Researcher: The target is a cysteine-rich CPCC domain-containing protein from Micromonosporaceae: MPIGECHGRLASVIEQSLDCCPCCAYRTGCTTCPVCFWTDDGQRDADAGAVAGGPNGDISLSDAQLNFAIYGASHPRYVDVVRPPRSDELP

The starting design is an 88-residue minibinder: NALREFFERERRAQRESYQRHVRSARRRVRVLEERERELERESGGGGEPSEAARRVRAQIEAIKSKYRKVIARFRRIRRLLNRLIAAQ

The predicted pose of the binder on its target:
Amino acid sequence: MPIGECHGRLASVIEQSLDCCPCCAYRTGCTTCPVCFWTDDGQRDADAGAVAGGPNGDISLSDAQLNFAIYGASHPRYVDVVRPPRSDELP
Amino acid sequence: NALREFFERERRAQRESYQRHVRSARRRVRVLEERERELERESGGGGEPSEAARRVRAQIEAIKSKYRKVIARFRRIRRLLNRLIAAQ
Repeated sequence: MPIGECHGRLASVIEQSLDCCPCCAYRTGCTTCPVCFWTDDGQRDADAGAVAGGPNGDISLSDAQLNFAIYGASHPRYVDVVRPPRSDELP
Repeated sequence: NALREFFERERRAQRESYQRHVRSARRRVRVLEERERELERESGGGGEPSEAARRVRAQIEAIKSKYRKVIARFRRIRRLLNRLIAAQ
């Protein structure tokens, strides 16, 4: 169960260096990223255009990446609840 | 390892360049969204946006369309550099 877990294992290092959020790329390691509020549903860049319909609703990972770039959060609705990355979360 | 350090410097440079583009896009979008909100308030806040507000929204969407490509290119470059660094 990935809910609430914020640590990596050896196998997860192979997928991405050091548990980077697929949306914002900071090393937050949480199911729901506190820096961008994307919830990790398993999407990665290879299937970033798909809408999974889960906790992120109707937005795809690529939409979230654009939203983070433009608004600072995976969706504009979260701009007031996200926080900047900490120094230990930088890639 | 000189190659590793070279690729790490390139990764940092690419990230800084990307961040400058993103900051510029954010500023432009914020200004336009504030203008859009002001125009909607001036037209009574009804359900239908004015022509002026629709034109501002179109400008916002054009910026977003451009930066979707910028983001995709940067993410490809970052993945390549990460692989090159890991191979050293």

Where do they meet?

Modeller: Two binder helices lie against a helical stretch of the target, including D63, Q65, L66, A69, I70 and Y71, and reach loop residues P22, C23 and D45. All structures and binding outcomes here are computed rather than measured.

Researcher: Does the R75L candidate hold on to the target more tightly?

Modeller: Seemingly not; its predicted grip stays similar. On binder helix 2, R75 forms a salt bridge with target D45 and hydrogen bonds to the backbone of P22 and C23. Leucine keeps only the packing against target Q65, but the binder shifts, which may compensate. The start remains the incumbent, our best design so far.

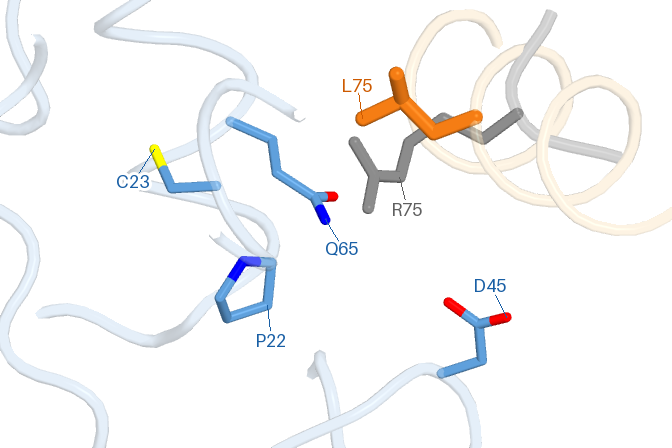
R75L near target P22, C23, D45 and Q65, with the old side chain gray, the new one orange and target residues blue. Here and below, any dashes link polar atoms that lie close in one sampled model; some don't hold up in repeat predictions, and the text doesn't count them.

Researcher: Would F74Y be a step backward?

Modeller: No, a predicted step forward, and it is kept. The substitution adds a hydroxyl on helix 2, but neither ring touches the target consistently, so the contacts don't explain the gain.

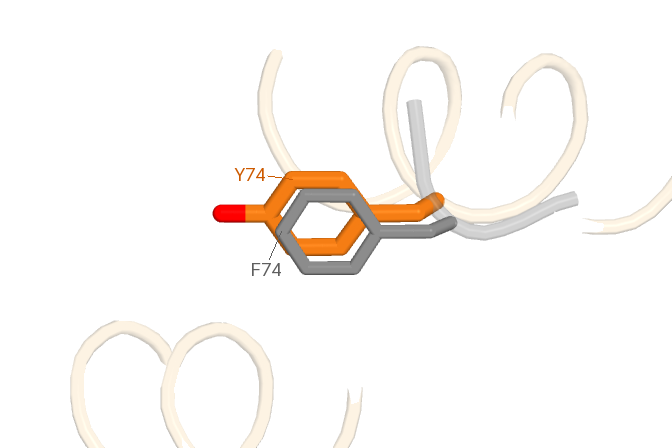
F74Y, with no target residue close enough to draw.

Researcher: I'm deciding whether to order R15Y. Does it bind better or worse than the incumbent?

Modeller: Better; modelled binding improves, and it joins F74Y. On helix 1, arginine only grazes target P91. Tyrosine rests against target P91 and Y26 and hydrogen bonds to the latter, so a ring with a polar tip seems to suit this patch. Binder K64 also gains contact with target I70, and binder R78 with target A25.

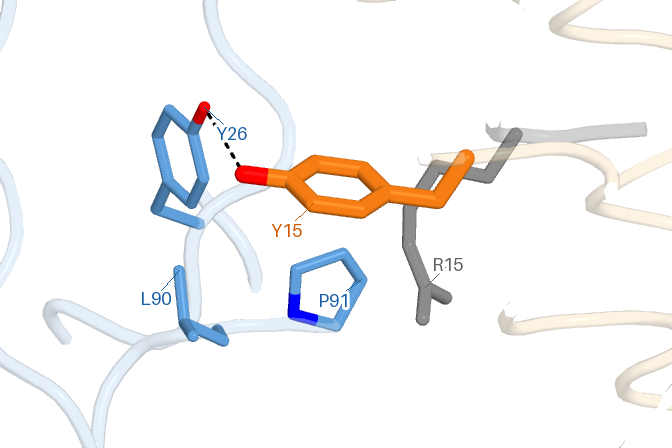
R15Y near target Y26, L90 and P91.

Researcher: Is the R68L candidate a stronger binder?

Modeller: No, it's predicted to be weaker. On helix 2, both side chains touch target L66, but leucine cannot make arginine's salt bridge with target D63. That is the likely cost, and R68 stays.

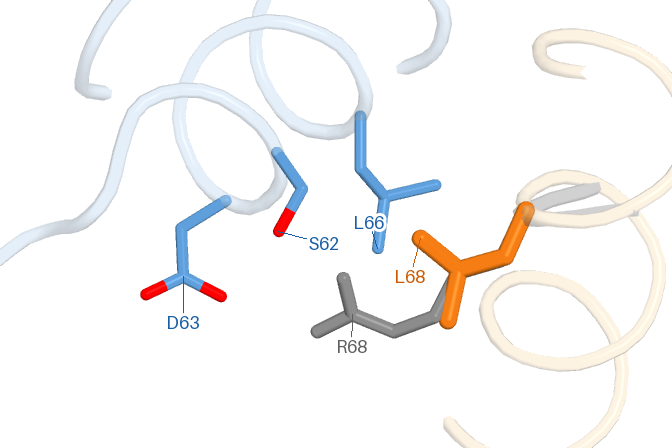
R68L near target S62, D63 and L66.

Researcher: My colleague thinks E51P binds more poorly than the incumbent. Is that true?

Modeller: No, computed binding is comparable. Neither residue at this helix 2 position has a lasting target contact. Binder K64 loses touch with target I70, apparently at little cost. The incumbent stands.

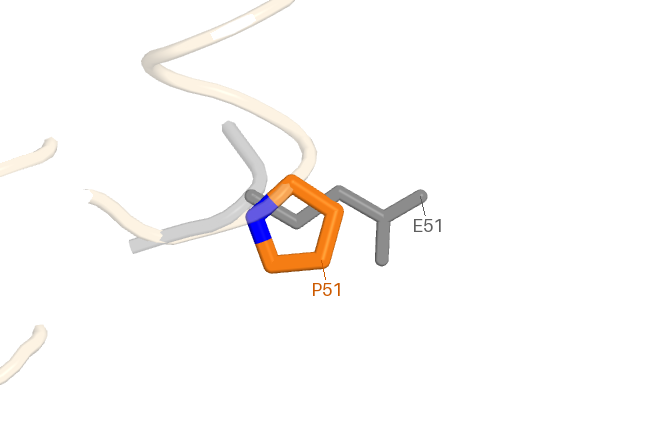
E51P, with no target residue within drawing range.

Researcher: Would R68W bind better or worse than the incumbent?

Modeller: Far worse, by prediction. Like leucine, tryptophan gives up the salt bridge with target D63, and it scarcely reaches L66 either. The bulky ring probably fits poorly, and new contacts elsewhere don't rescue it.

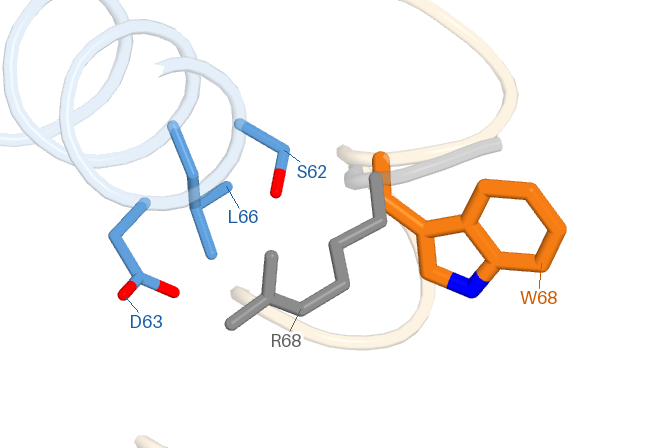
R68W near target S62, D63 and L66.

Researcher: Does E42R with Q59E hold on more tightly?

Modeller: Seemingly not; the modelled grip is much the same. These positions, on helices 1 and 2 respectively, make no stable target contact before or after, which may be why changing their charges matters little. Neither substitution is kept.

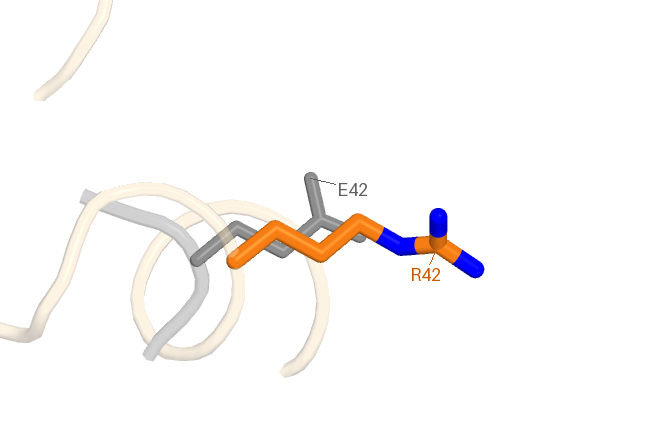
E42R, with no target residue near enough to show.

Researcher: Would R11E with Q19F be a step backward?

Modeller: Yes, predicted binding worsens. On helix 1, R11E turns a like-charge encounter with target R27 into a salt bridge and adds packing against target P91. Binder position 19 only brushes target Y26 either way. These attractive-looking contacts don't explain the loss, and neither substitution can be blamed alone.

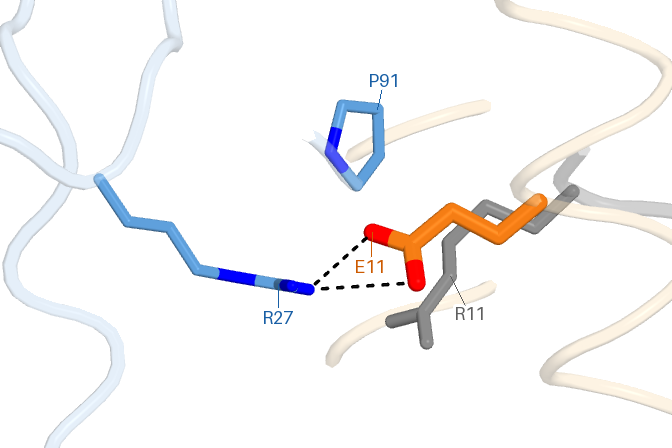
R11E near target R27 and P91.

Researcher: If I order R78K, should I expect better or worse binding?

Modeller: Much worse; computed binding drops sharply. On helix 2, arginine lies against target A25, which lysine hardly touches. The charge is unchanged, so arginine's reach or shape may matter, though so small a contact change hardly explains so large a drop.

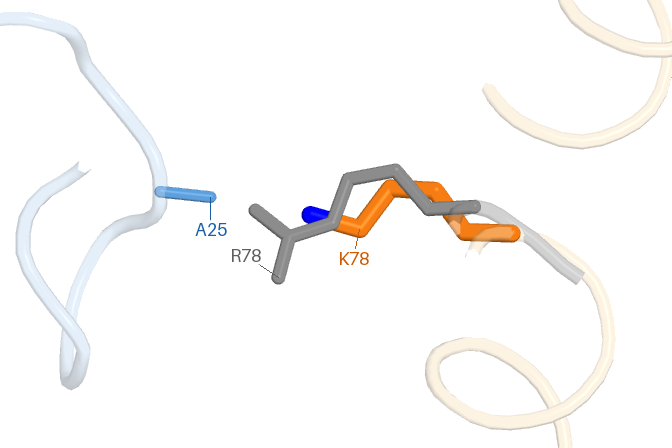
R78K near target A25.

Researcher: Is K64N with R75V a stronger binder?

Modeller: No, it's predicted to be far weaker. In the incumbent's helix 2, K64 lies across target L66, I70 and Y71 and hydrogen bonds to Y71, while R75 ties into target D45, P22 and C23. The shorter replacements may fall short of these partners, but the candidate cannot be placed reliably, and their effects cannot be separated.

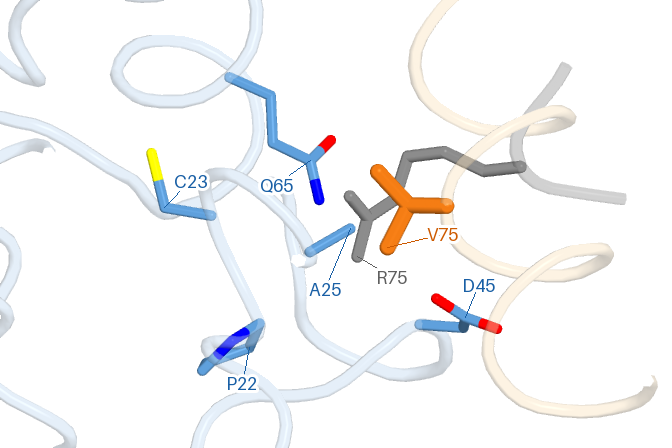
R75V with target P22, C23, A25, D45 and Q65.

Researcher: My colleague expects I71W to bind more poorly. What is your opinion?

Modeller: The prediction agrees, by a wide margin. On helix 2, I71 nestles among target Q65, L66 and A69. Tryptophan is plausibly too large for that space, although there is no trustworthy bound arrangement to inspect.

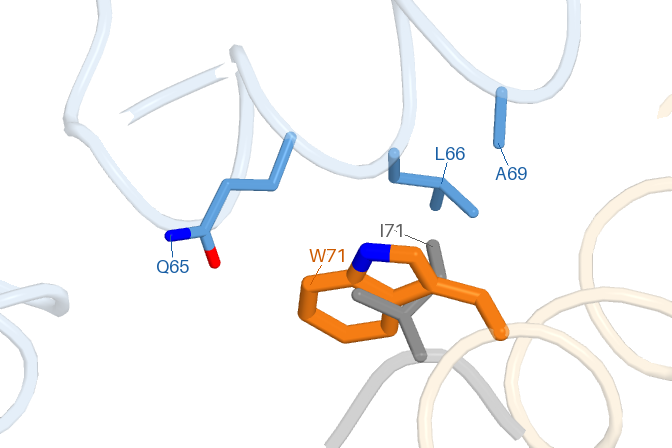
I71W with target Q65, L66 and A69.

Researcher: Would Y18R bind better or worse than the incumbent?

Modeller: Far worse in the model. Y18, on helix 1, only skims target A69, yet with arginine the binder's placement becomes uncertain. The contacts don't account for this; perhaps the ring supports the binder's own fold.

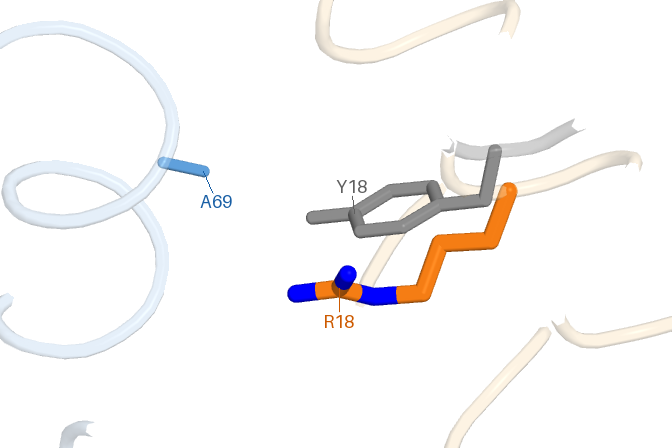
Y18R with target A69.

Researcher: Does R26F with E33M hold on more tightly?

Modeller: Seemingly not; its predicted grip loosens greatly. On helix 1, R26 hydrogen bonds to the backbone of target F68 and A69, and binder E33 to target Y71. The hydrophobic replacements keep some packing but lose those bonds. The binder also shifts, and its Y15 leaves target Y26 and P91. Either substitution, or both, could be responsible.

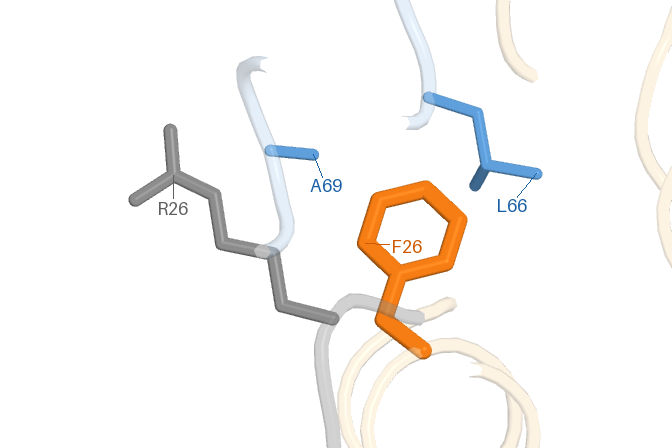
R26F near target L66 and A69, with the old binder laid onto the new pose.

Researcher: Would E33D with I71V be a step backward?

Modeller: Yes, modelled binding worsens. Each side chain loses a carbon: binder D33 no longer reaches target Y71, and binder V71 keeps target Q65 and L66 but loses A69. Binder K64 also lets go of target Y71. Reach seems to matter, though each substitution's share is unknown.

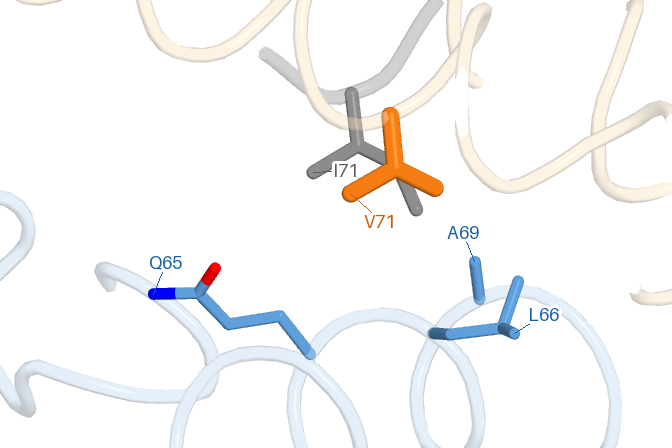
I71V near target Q65, L66 and A69.

Researcher: I'm considering ordering R75K. Does it bind better or worse?

Modeller: Worse; expected binding falls steeply. Lysine keeps the salt bridge with target D45 and hydrogen bonds to Q65, but loses the backbone bonds to P22 and C23. Leucine loses those too without penalty, in the starting design and a shifted pose, so they cannot be the whole explanation. Lost packing of binder I71 against target Q65, and binder R78 against target A25, may contribute.

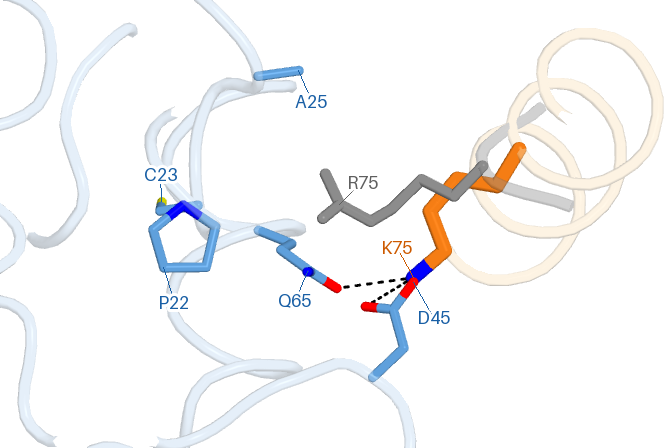
R75K near target P22, C23, A25, D45 and Q65.

Researcher: Is R26E a stronger binder?

Modeller: No, it's computed to be weaker. Glutamate still touches target I70 but cannot donate arginine's hydrogen bonds to the backbone of F68 and A69. The candidate containing R26F also loses them, which suggests a donor is useful here. The incumbent still carries just F74Y and R15Y.

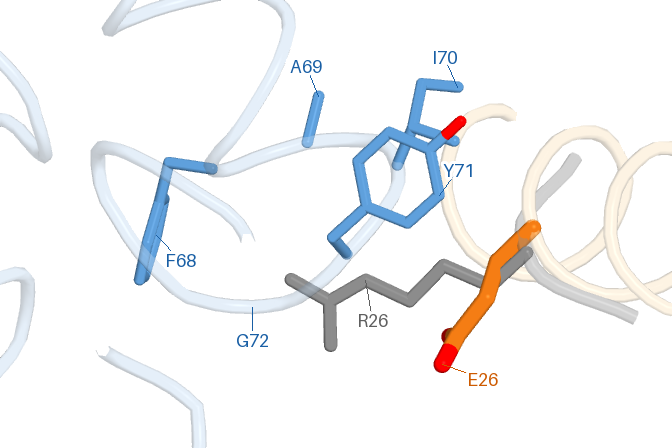
R26E near target F68, A69, I70, Y71 and G72.

Researcher: Is my colleague right that Y67M with R78L binds more poorly?

Modeller: No, it's predicted to bind more strongly, and both helix 2 substitutions are kept. Where binder Y67 only grazes target L66 and I70, flexible methionine settles against L66, A69 and I70. Binder position 78 trades target A25 for P91. Binder R11 also gains target P91 and binder Y15 gains target L90, while binder R75 loses its bond to target C23. Closer hydrophobic packing probably helps, but neither substitution earns the credit alone.

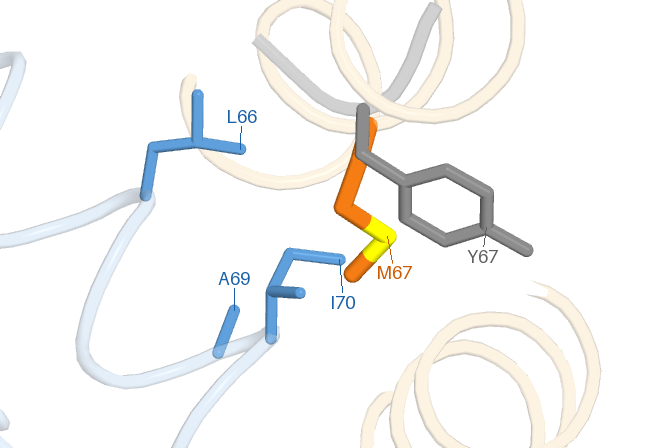
Y67M near target L66, A69 and I70.

Researcher: Which candidate is best overall?

Modeller: The one carrying R15Y, Y67M, F74Y and R78L, predicted to bind far better than the start: NALREFFERERRAQYESYQRHVRSARRRVRVLEERERELERESGGGGEPSEAARRVRAQIEAIKSKMRKVIARYRRILRLLNRLIAAQ

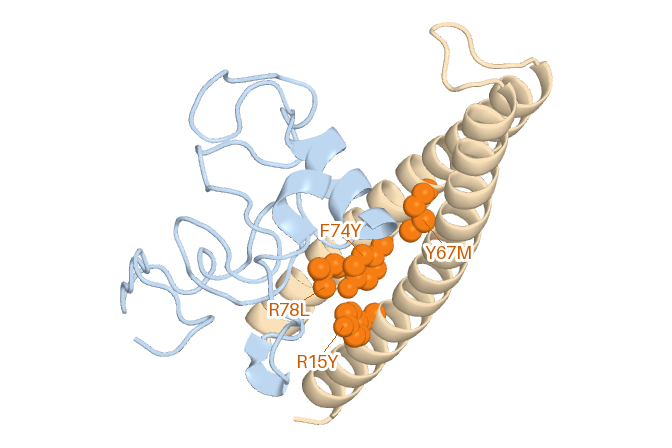
The final complex, target pale blue and binder pale orange, with side chains that differ from the start as orange spheres.

Researcher: What does this target want from a binder?

Modeller: The predictions favor medium-sized hydrophobic side chains, binder I71 and M67, against the target helix around L66, A69 and I70. At the target's Y26, L90 and P91 patch they favor binder Y15, with L78 alongside, though M67 and L78 are supported only as a pair.

Around that packing, they favor long polar side chains: binder R26 donating to the target backbone, binder E33 and K64 meeting target Y71, binder R68 pairing with target D63, and binder R75 and R79 with target D45. Evidence for E33 and K64 comes from paired substitutions, and for R79 from contacts alone. Binder Y18 and Y74 are preferred despite little or no contact.

They argue against tryptophan at binder positions 68 and 71, removing the charge at 68, reversing it at 26, shortening 33 and 71 together, and treating lysine as a substitute for arginine at 75 or 78.